Biochemist: What is the target?

Structural biologist: A YdcH family protein from Thaumasiovibrio, possibly just one domain of it. The site is mostly helical, with one loop residue at its edge.

Biochemist: The target sequence is: MLGEKHDLVTDFPHFSERIAEMRQQNADFKEMSQQYDDLDKQIRVLELNDSPISDMAFNRLKKHRAHLKDRLYHMLTH

The starting binder, a nanobody numbered sequentially along its chain, is: QVQLVESGGGLVQAEGSLRLSCLVSGDYSEDAYMGWYRQAPGKQREFVARILMDFLATYADSVRGRFTISKDNSKKTLYLQMGSLQPEDTAVYYCRLDEDPAYWGQGTQVTVSS

Computed backbone of the complex, before any changes:
């Protein structure tokens, strides 16, 4: 069973309307938000798989998710 | 300065294959997303595939199972292997490096004849 969903709207519930607005108005935001949501799902799927992936590679994915989240938050508050 | 140069497009018959290349010049983060996008005449540019850290690939539903994205960091080259091509795959294909700001190539035309 997949872990708790952390897509952009779930992580920033107070910004749901601004996220929708930004996705229509800013192509870079739209792309980055889709990357974030896709990466979150891929990380949750990897947590369930028996397929080998190194702890180092997995930690790099989680760091990138955090980086995307920070960039998206910065764009939402400006 | 980063520049992206696509190559490998052309005319191909339906069910055929092509391999697109995107050469990156300049310094870039190997942890950045790179991807392929396409734009058919009269349509908006759409996502095709993206890859993170040369191994984590994501595909649009319309190409999953037919296209394969890969990256060779030693050659600074992003690839898109396109198989089972159909006329609806006809478009200009663009390479994107997702840094801040994002970089785009000039595009390469792919035309699939029926």
């Amino acid at each position: 069973m997949l872990g708790e969903k952390h897509d952009l709207v779930t992580d920033f519930p107070h910004f749901s309307e601004r996220i929708a607005e930004m996705r229509q108005q800013n192509a870079d935001f739209k792309e980055m938000s889709q990357q974030y949501d896709d990466l979150d799902k891929q990380i949750r799927v990897l947590e369930l798989n028996d397929s080998p992936i190194s702890d180092m590679a997995f930690n790099r994915l989680k760091k990138h998710r955090a980086h995307l989240k920070d960039r998206l938050y910065h764009m939402l508050t400006h | 300065q980063v520049q992206l140069v696509e190559s490998g497009g052309g005319l191909v018959q339906a069910e055929g294959s092509l391999r697109l290349s995107c050469l990156v010049s300049g310094d870039y983060s190997e942890d950045a997303y790179m991807g392929w996008y396409r734009q058919a005449p009269g349509k908006q540019r759409e996502f095709v595939a993206r890859i993170l850290m040369d191994f984590l690939a994501t595909y649009a539903d319309s190409v999953r199972g037919r296209f394969t994205i890969s990256k060779d960091n030693s050659k600074k080259t992003l690839y898109l292997q396109m198989g089972s091509l159909q006329p609806e795959d006809t478009a200009v294909y663009y390479c994107r490096l997702d840094e801040d700001p994002a970089y785009w190539g000039q595009g390469t035309q792919v035309t699939v004849s029926s």

What are the answers based on?

Structural biologist: Structures and binding effects alike are computed, judged from a predicted interface rather than measured. Each mutant is compared with the template, the best design so far.

Biochemist: Does swapping the binder's Asp98 to Ser, in CDR3, do anything to binding at all?

Structural biologist: Yes, it's predicted to strengthen it. Aspartate hydrogen-bonds to the target's Gln35 but puts a negative charge beside the target's Glu31. Serine keeps the bond and presumably relieves the repulsion. This mutant becomes the template.

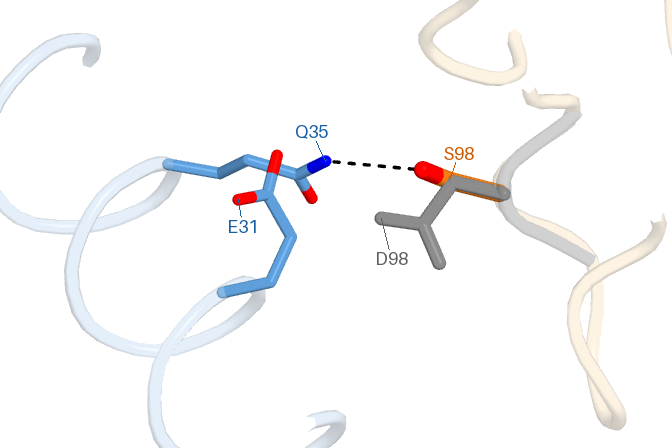
Asp98 to Ser, with the old side chain gray, the new one orange and the target's Glu31 and Gln35 blue. Throughout, dashed lines are the polar contacts of just the one model drawn; the discussion ignores those that don't recur across predictions.

Biochemist: Does Ser98 to Leu undermine what the template already does well?

Structural biologist: Yes, predicted binding weakens. Leucine can't supply serine's hydrogen bond to the target's Gln35, and its bulk may suit this polar spot poorly. The mutant has no reliable pose to check that against. Serine stays.

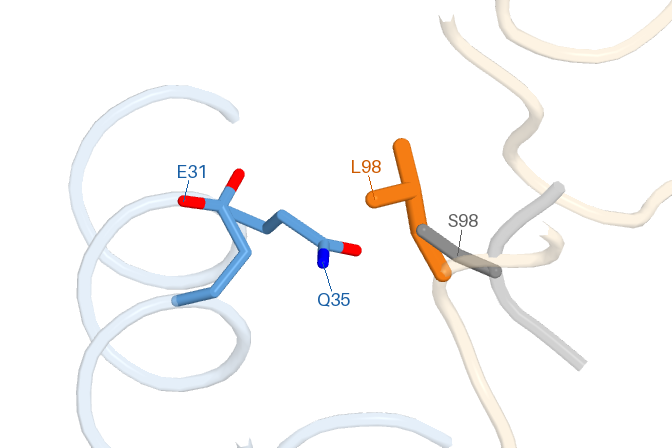
Ser98 to Leu, near the target's Glu31 and Gln35.

Biochemist: Does binding survive Leu56 to Tyr, in CDR2, intact?

Structural biologist: No, it's predicted to fall sharply. Leucine rests against the target's Gln42 and Leu61. A long, rigid ring may not fit there, though the mutant can't be placed with confidence. Leucine remains.

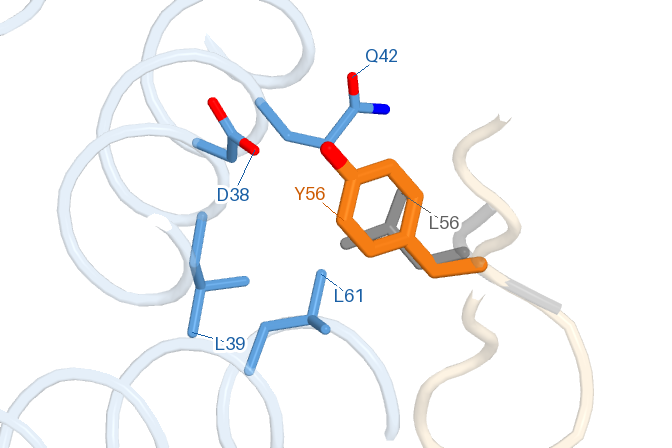
Leu56 to Tyr, with the target's Leu39, Gln42 and Leu61.

Biochemist: Does Tyr33 to Phe, in CDR1, make any difference?

Structural biologist: Yes, it greatly weakens predicted binding, so tyrosine stays. Its ring lies against the target's Gln35 and His64. Phenylalanine lacks only the hydroxyl, suggesting that polar group matters, but tyrosine shows no hydrogen bond to the target and the mutant's pose is uncertain. The contacts leave this unexplained.

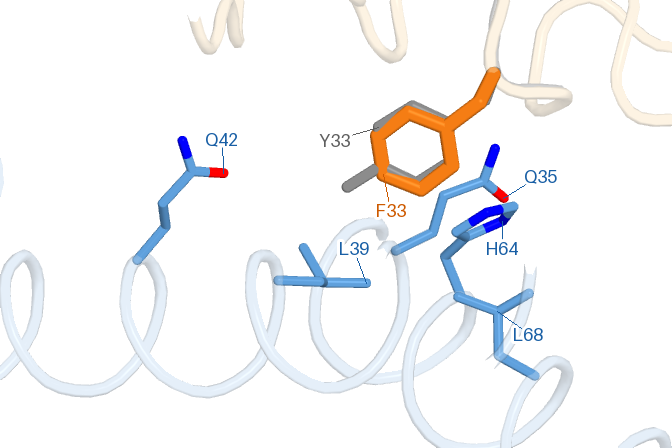
Tyr33 to Phe, beside the target's Gln35 and His64.

Biochemist: Does Arg96 to Tyr, in CDR3, undercut the template?

Structural biologist: No, it's predicted to build on it. Arginine forms a salt bridge with the target's Asp28 and leans on Glu31. Tyrosine gives up the bridge but both packs against Glu31 and hydrogen-bonds to it. A snug, rigid ring may be worth more here than a flexible charge. This is the new template.

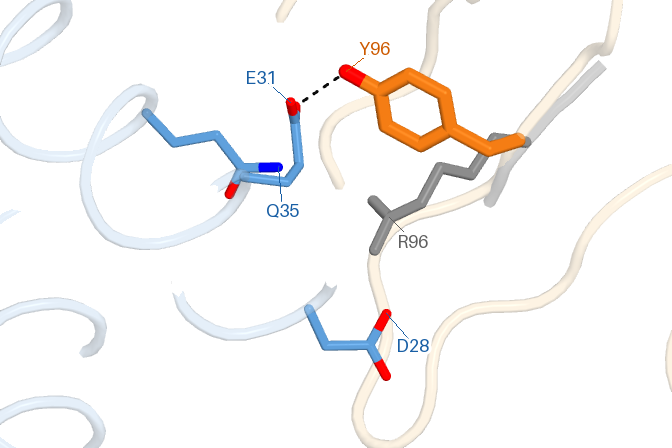
Arg96 to Tyr, with the target's Asp28 and Glu31.

Biochemist: Does binding come through Ala102 to Phe, also in CDR3, intact?

Structural biologist: Yes, and it's predicted to improve. Alanine only grazes the target's Asp28, whereas phenylalanine covers Asp28, Glu31 and Met32, probably burying methionine and the carbon stems of the acids. The binder also gains hydrogen bonds from its Glu99 backbone to the target's Arg71, and from its Trp104 to Asp28. Phe102 joins the template.

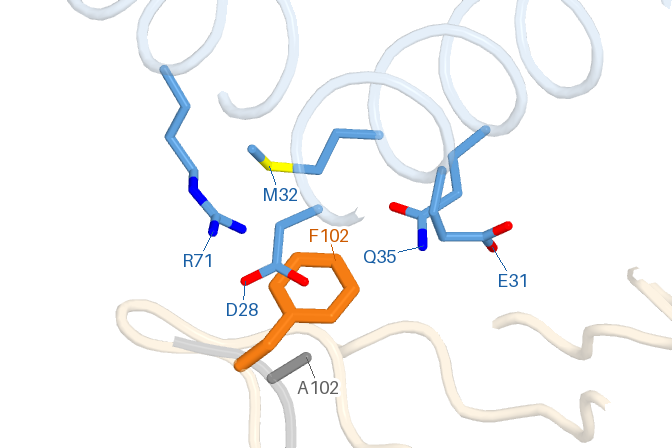
Ala102 to Phe, with the target's Asp28, Glu31 and Met32.

Biochemist: Does Tyr33 to Trp affect binding?

Structural biologist: Yes, the prediction is far weaker. Tryptophan still touches the target's Gln35 but trades His64 for Leu39. Meanwhile, the binder's Leu52 loses the target's Leu61, and its Phe55 loses the target's Ile53. The larger ring seems to dislodge CDR2, so the template is unchanged.

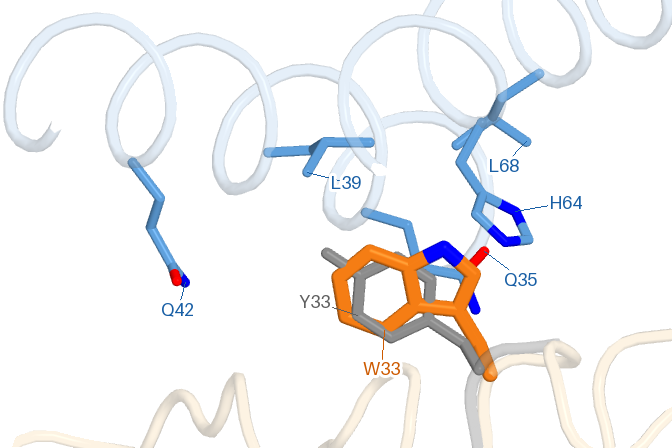
Tyr33 to Trp, among the target's Gln35, Leu39 and His64.

Biochemist: Does Phe102 to Gln undermine the template?

Structural biologist: Yes, it's expected to bind less well. Glutamine touches the target's Asp28 and hydrogen-bonds to its backbone, but leaves Glu31 and Met32. That bond apparently can't repay the lost packing. Phenylalanine stays.

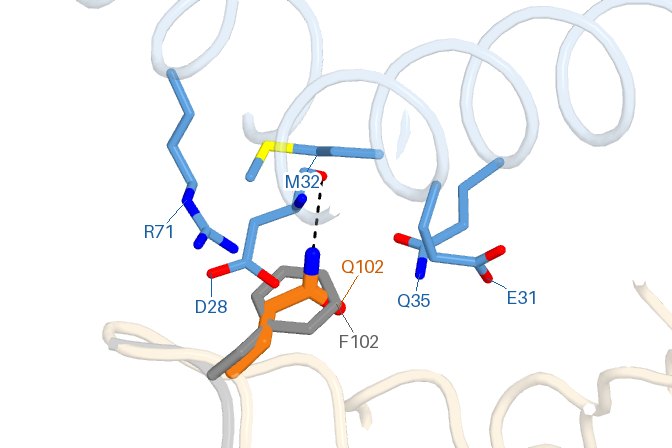
Phe102 to Gln, near the target's Asp28, Glu31 and Met32.

Biochemist: Does binding survive Phe102 to Pro?

Structural biologist: Not intact: it weakens in the prediction, and the swap is dropped. Of phenylalanine's partners on the target, proline keeps only Asp28. It is nonpolar, but probably too short to reach Glu31 and Met32.

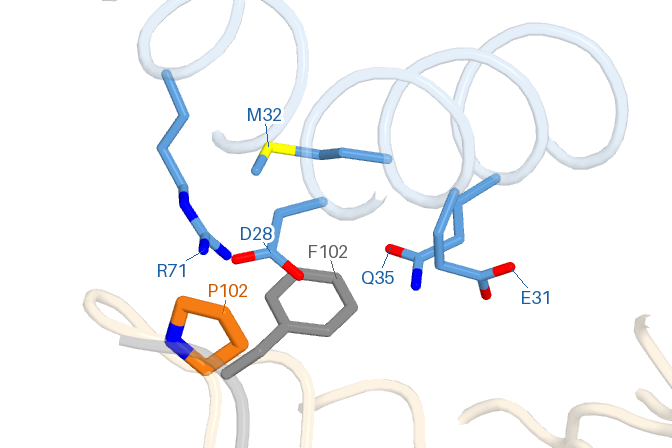
Phe102 to Pro, near the target's Asp28, Glu31 and Met32.

Biochemist: Does Tyr33 to His do anything at all?

Structural biologist: Not really, it's predicted to be neutral. Histidine still packs against the target's Gln35 and replaces packing on His64 with a hydrogen bond, while the binder's Arg50 loses its bond to the target's Gln34. A modest ring with a polar group seems an adequate substitute. With no clear gain, the template keeps tyrosine.

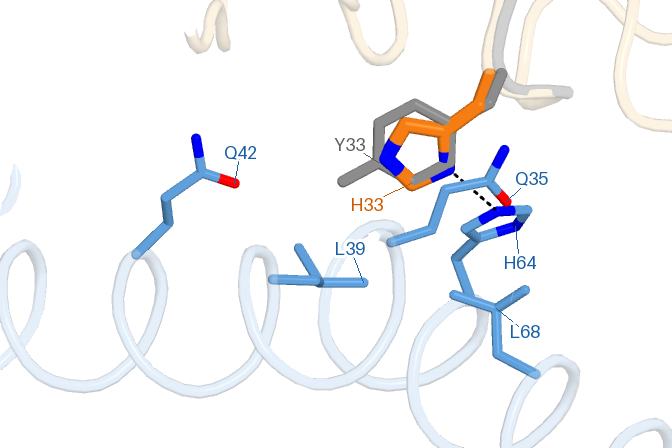
Tyr33 to His, beside the target's Gln35 and His64.

Biochemist: Does Tyr33 to Asn erode what the template does well?

Structural biologist: Yes, severely, by the prediction. Asparagine keeps tyrosine's packing partners on the target, Gln35 and His64, and hydrogen-bonds to both. The binder's Leu52 and Met53 also gain packing on Gln35 and His64, respectively. But its Asp31 loses a backbone bond to His64, its Arg50 the bond to Gln34, and its Leu52 the contact with Leu61. Perhaps a polar ring of the right size holds these neighbors in position. Tyrosine stays.

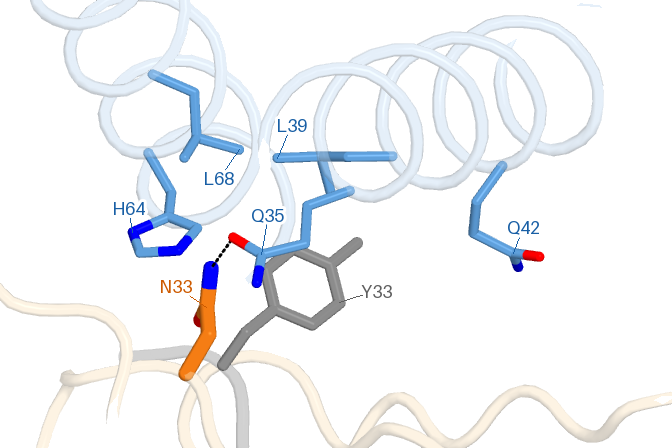
Tyr33 to Asn, beside the target's Gln35 and His64.

Biochemist: Does binding hold up under Tyr96 to Arg, a reversion with Phe102 now present?

Structural biologist: No, predicted binding drops. In place of tyrosine's bond and packing with the target's Glu31, arginine forms salt bridges to Asp28 and Glu31. Other contacts appear too, including a bridge from the binder's Asp100 to the target's Arg71. However, the binder's Arg50 loses its bridge to Glu31, its Tyr37 stops packing there, and its Tyr33 leaves His64. Arginine may compete for a glutamate that is already well served. Tyr96 is retained.

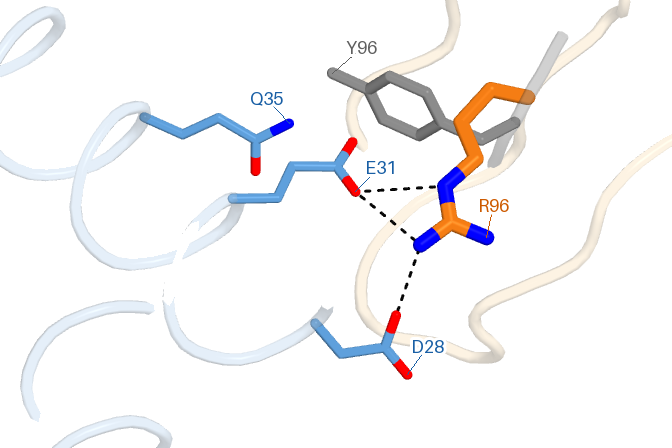
Tyr96 to Arg, with the target's Asp28 and Glu31.

Biochemist: Does Phe102 to Arg change binding?

Structural biologist: Yes, it's predicted to be much weaker, and no dependable pose emerges. The target's Asp28 and Glu31 might seem to invite a positive charge, but arginine probably can't reproduce the ring's nonpolar cover over them and Met32. Phenylalanine remains.

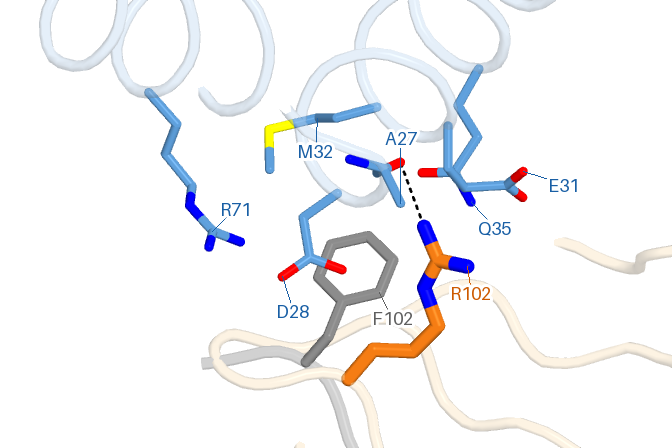
Phe102 to Arg, near the target's Asp28, Glu31 and Met32.

Biochemist: Does Phe102 to Tyr detract from the template?

Structural biologist: Yes, computed binding is weaker, so it isn't kept. Tyrosine preserves the packing on the target's Asp28, Glu31 and Met32 and adds a hydrogen bond to Gln35, so the contacts don't explain the drop. Stripping water from the hydroxyl may cost more than the bond returns.

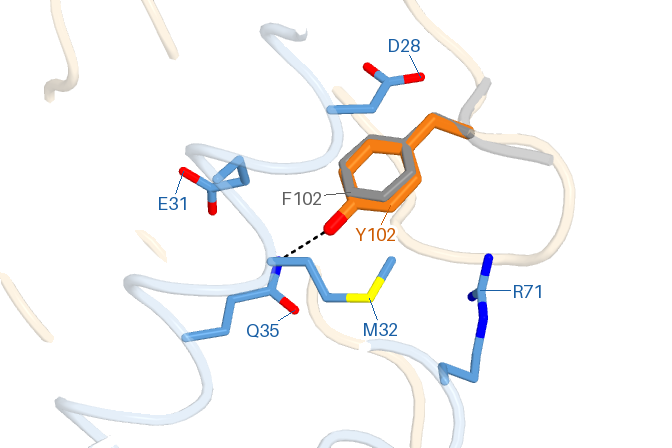
Phe102 to Tyr, with the target's Asp28, Glu31, Met32 and Gln35.

Biochemist: Does binding survive Leu56 to Ser intact?

Structural biologist: No, the predicted loss is large, and the pose is unreliable. Serine is probably too small and polar to replace leucine against the target's Gln42 and Leu61. Since tyrosine also fares badly, the spot seems to want a medium-sized hydrophobic side chain. Leucine stays.

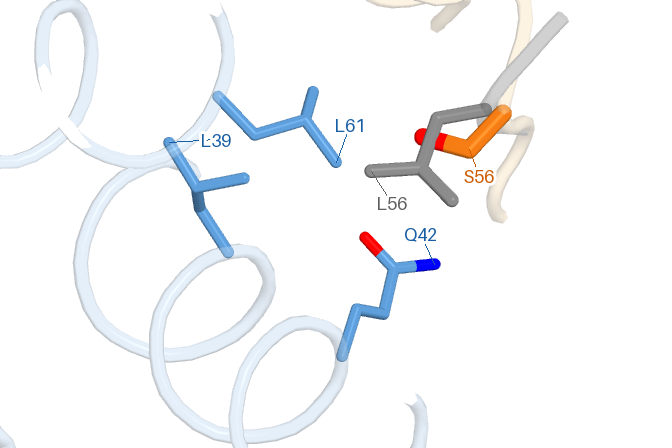
Leu56 to Ser, laid onto the earlier design's pose, with the target's Leu39, Gln42 and Leu61.

Biochemist: Does Arg50 to Lys, in CDR2, do anything to binding?

Structural biologist: Not really, the prediction is about level. Lysine keeps the salt bridges to the target's Glu31 and Asp38 and the packing on Gln35, losing contact with Gln34 but packing against Asp38. The shared positive charge is probably what counts. The template keeps arginine.

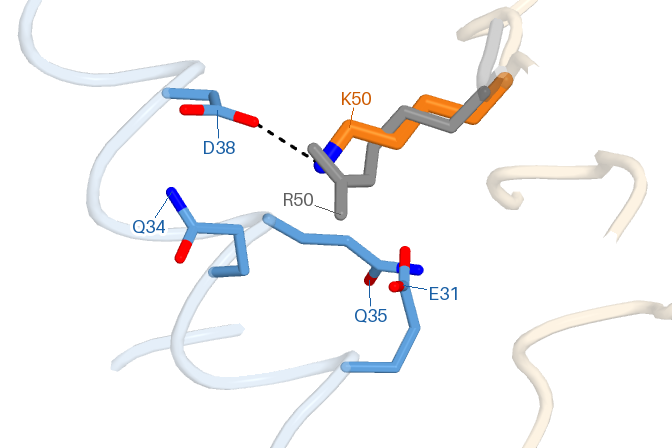
Arg50 to Lys, with the target's Glu31, Gln34, Gln35 and Asp38.

Biochemist: Which design comes out best overall?

Structural biologist: The one carrying Asp98 to Ser, Arg96 to Tyr and Ala102 to Phe. It's predicted to bind far better than the start, with moderate confidence in the modelled interface.

Its sequence is: QVQLVESGGGLVQAEGSLRLSCLVSGDYSEDAYMGWYRQAPGKQREFVARILMDFLATYADSVRGRFTISKDNSKKTLYLQMGSLQPEDTAVYYCYLSEDPFYWGQGTQVTVSS

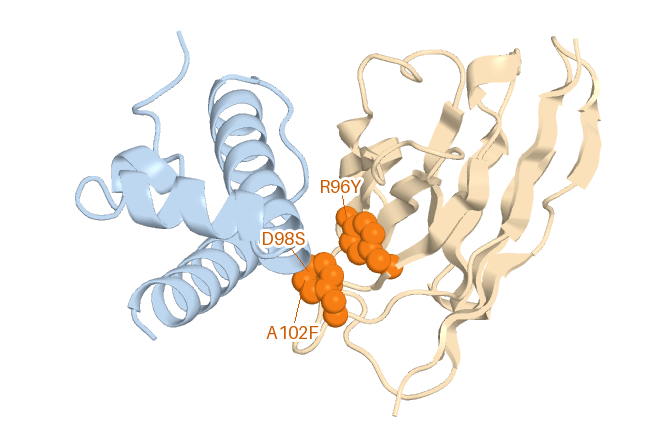
The final complex, with the target pale blue, the binder pale orange and the side chains that differ from the start as orange spheres.

Biochemist: So what does this target want from a binder?

Structural biologist: Around the target's Asp28, Glu31, Met32 and Gln35, the predictions favor a CDR3 with tyrosine at 96, a small, uncharged hydrogen-bonding residue at 98 and phenylalanine at 102. They favor a positive charge at binder position 50, spanning the target's Glu31 and Asp38, and tyrosine or histidine at 33, against Gln35 and His64. The binder's Leu52, Met53, Phe55 and Leu56 form a hydrophobic cluster around the target's Leu61, though only 56 is probed here.

They disfavor aspartate or leucine at 98, a much larger or smaller residue at 56, and phenylalanine, tryptophan or asparagine at 33. Avoid short or polar replacements at 102, and arginine at either 96 or 102, however acidic the surface looks. An added hydrogen bond or salt bridge is no guarantee of better predicted binding, especially when it costs packing or disturbs neighboring contacts.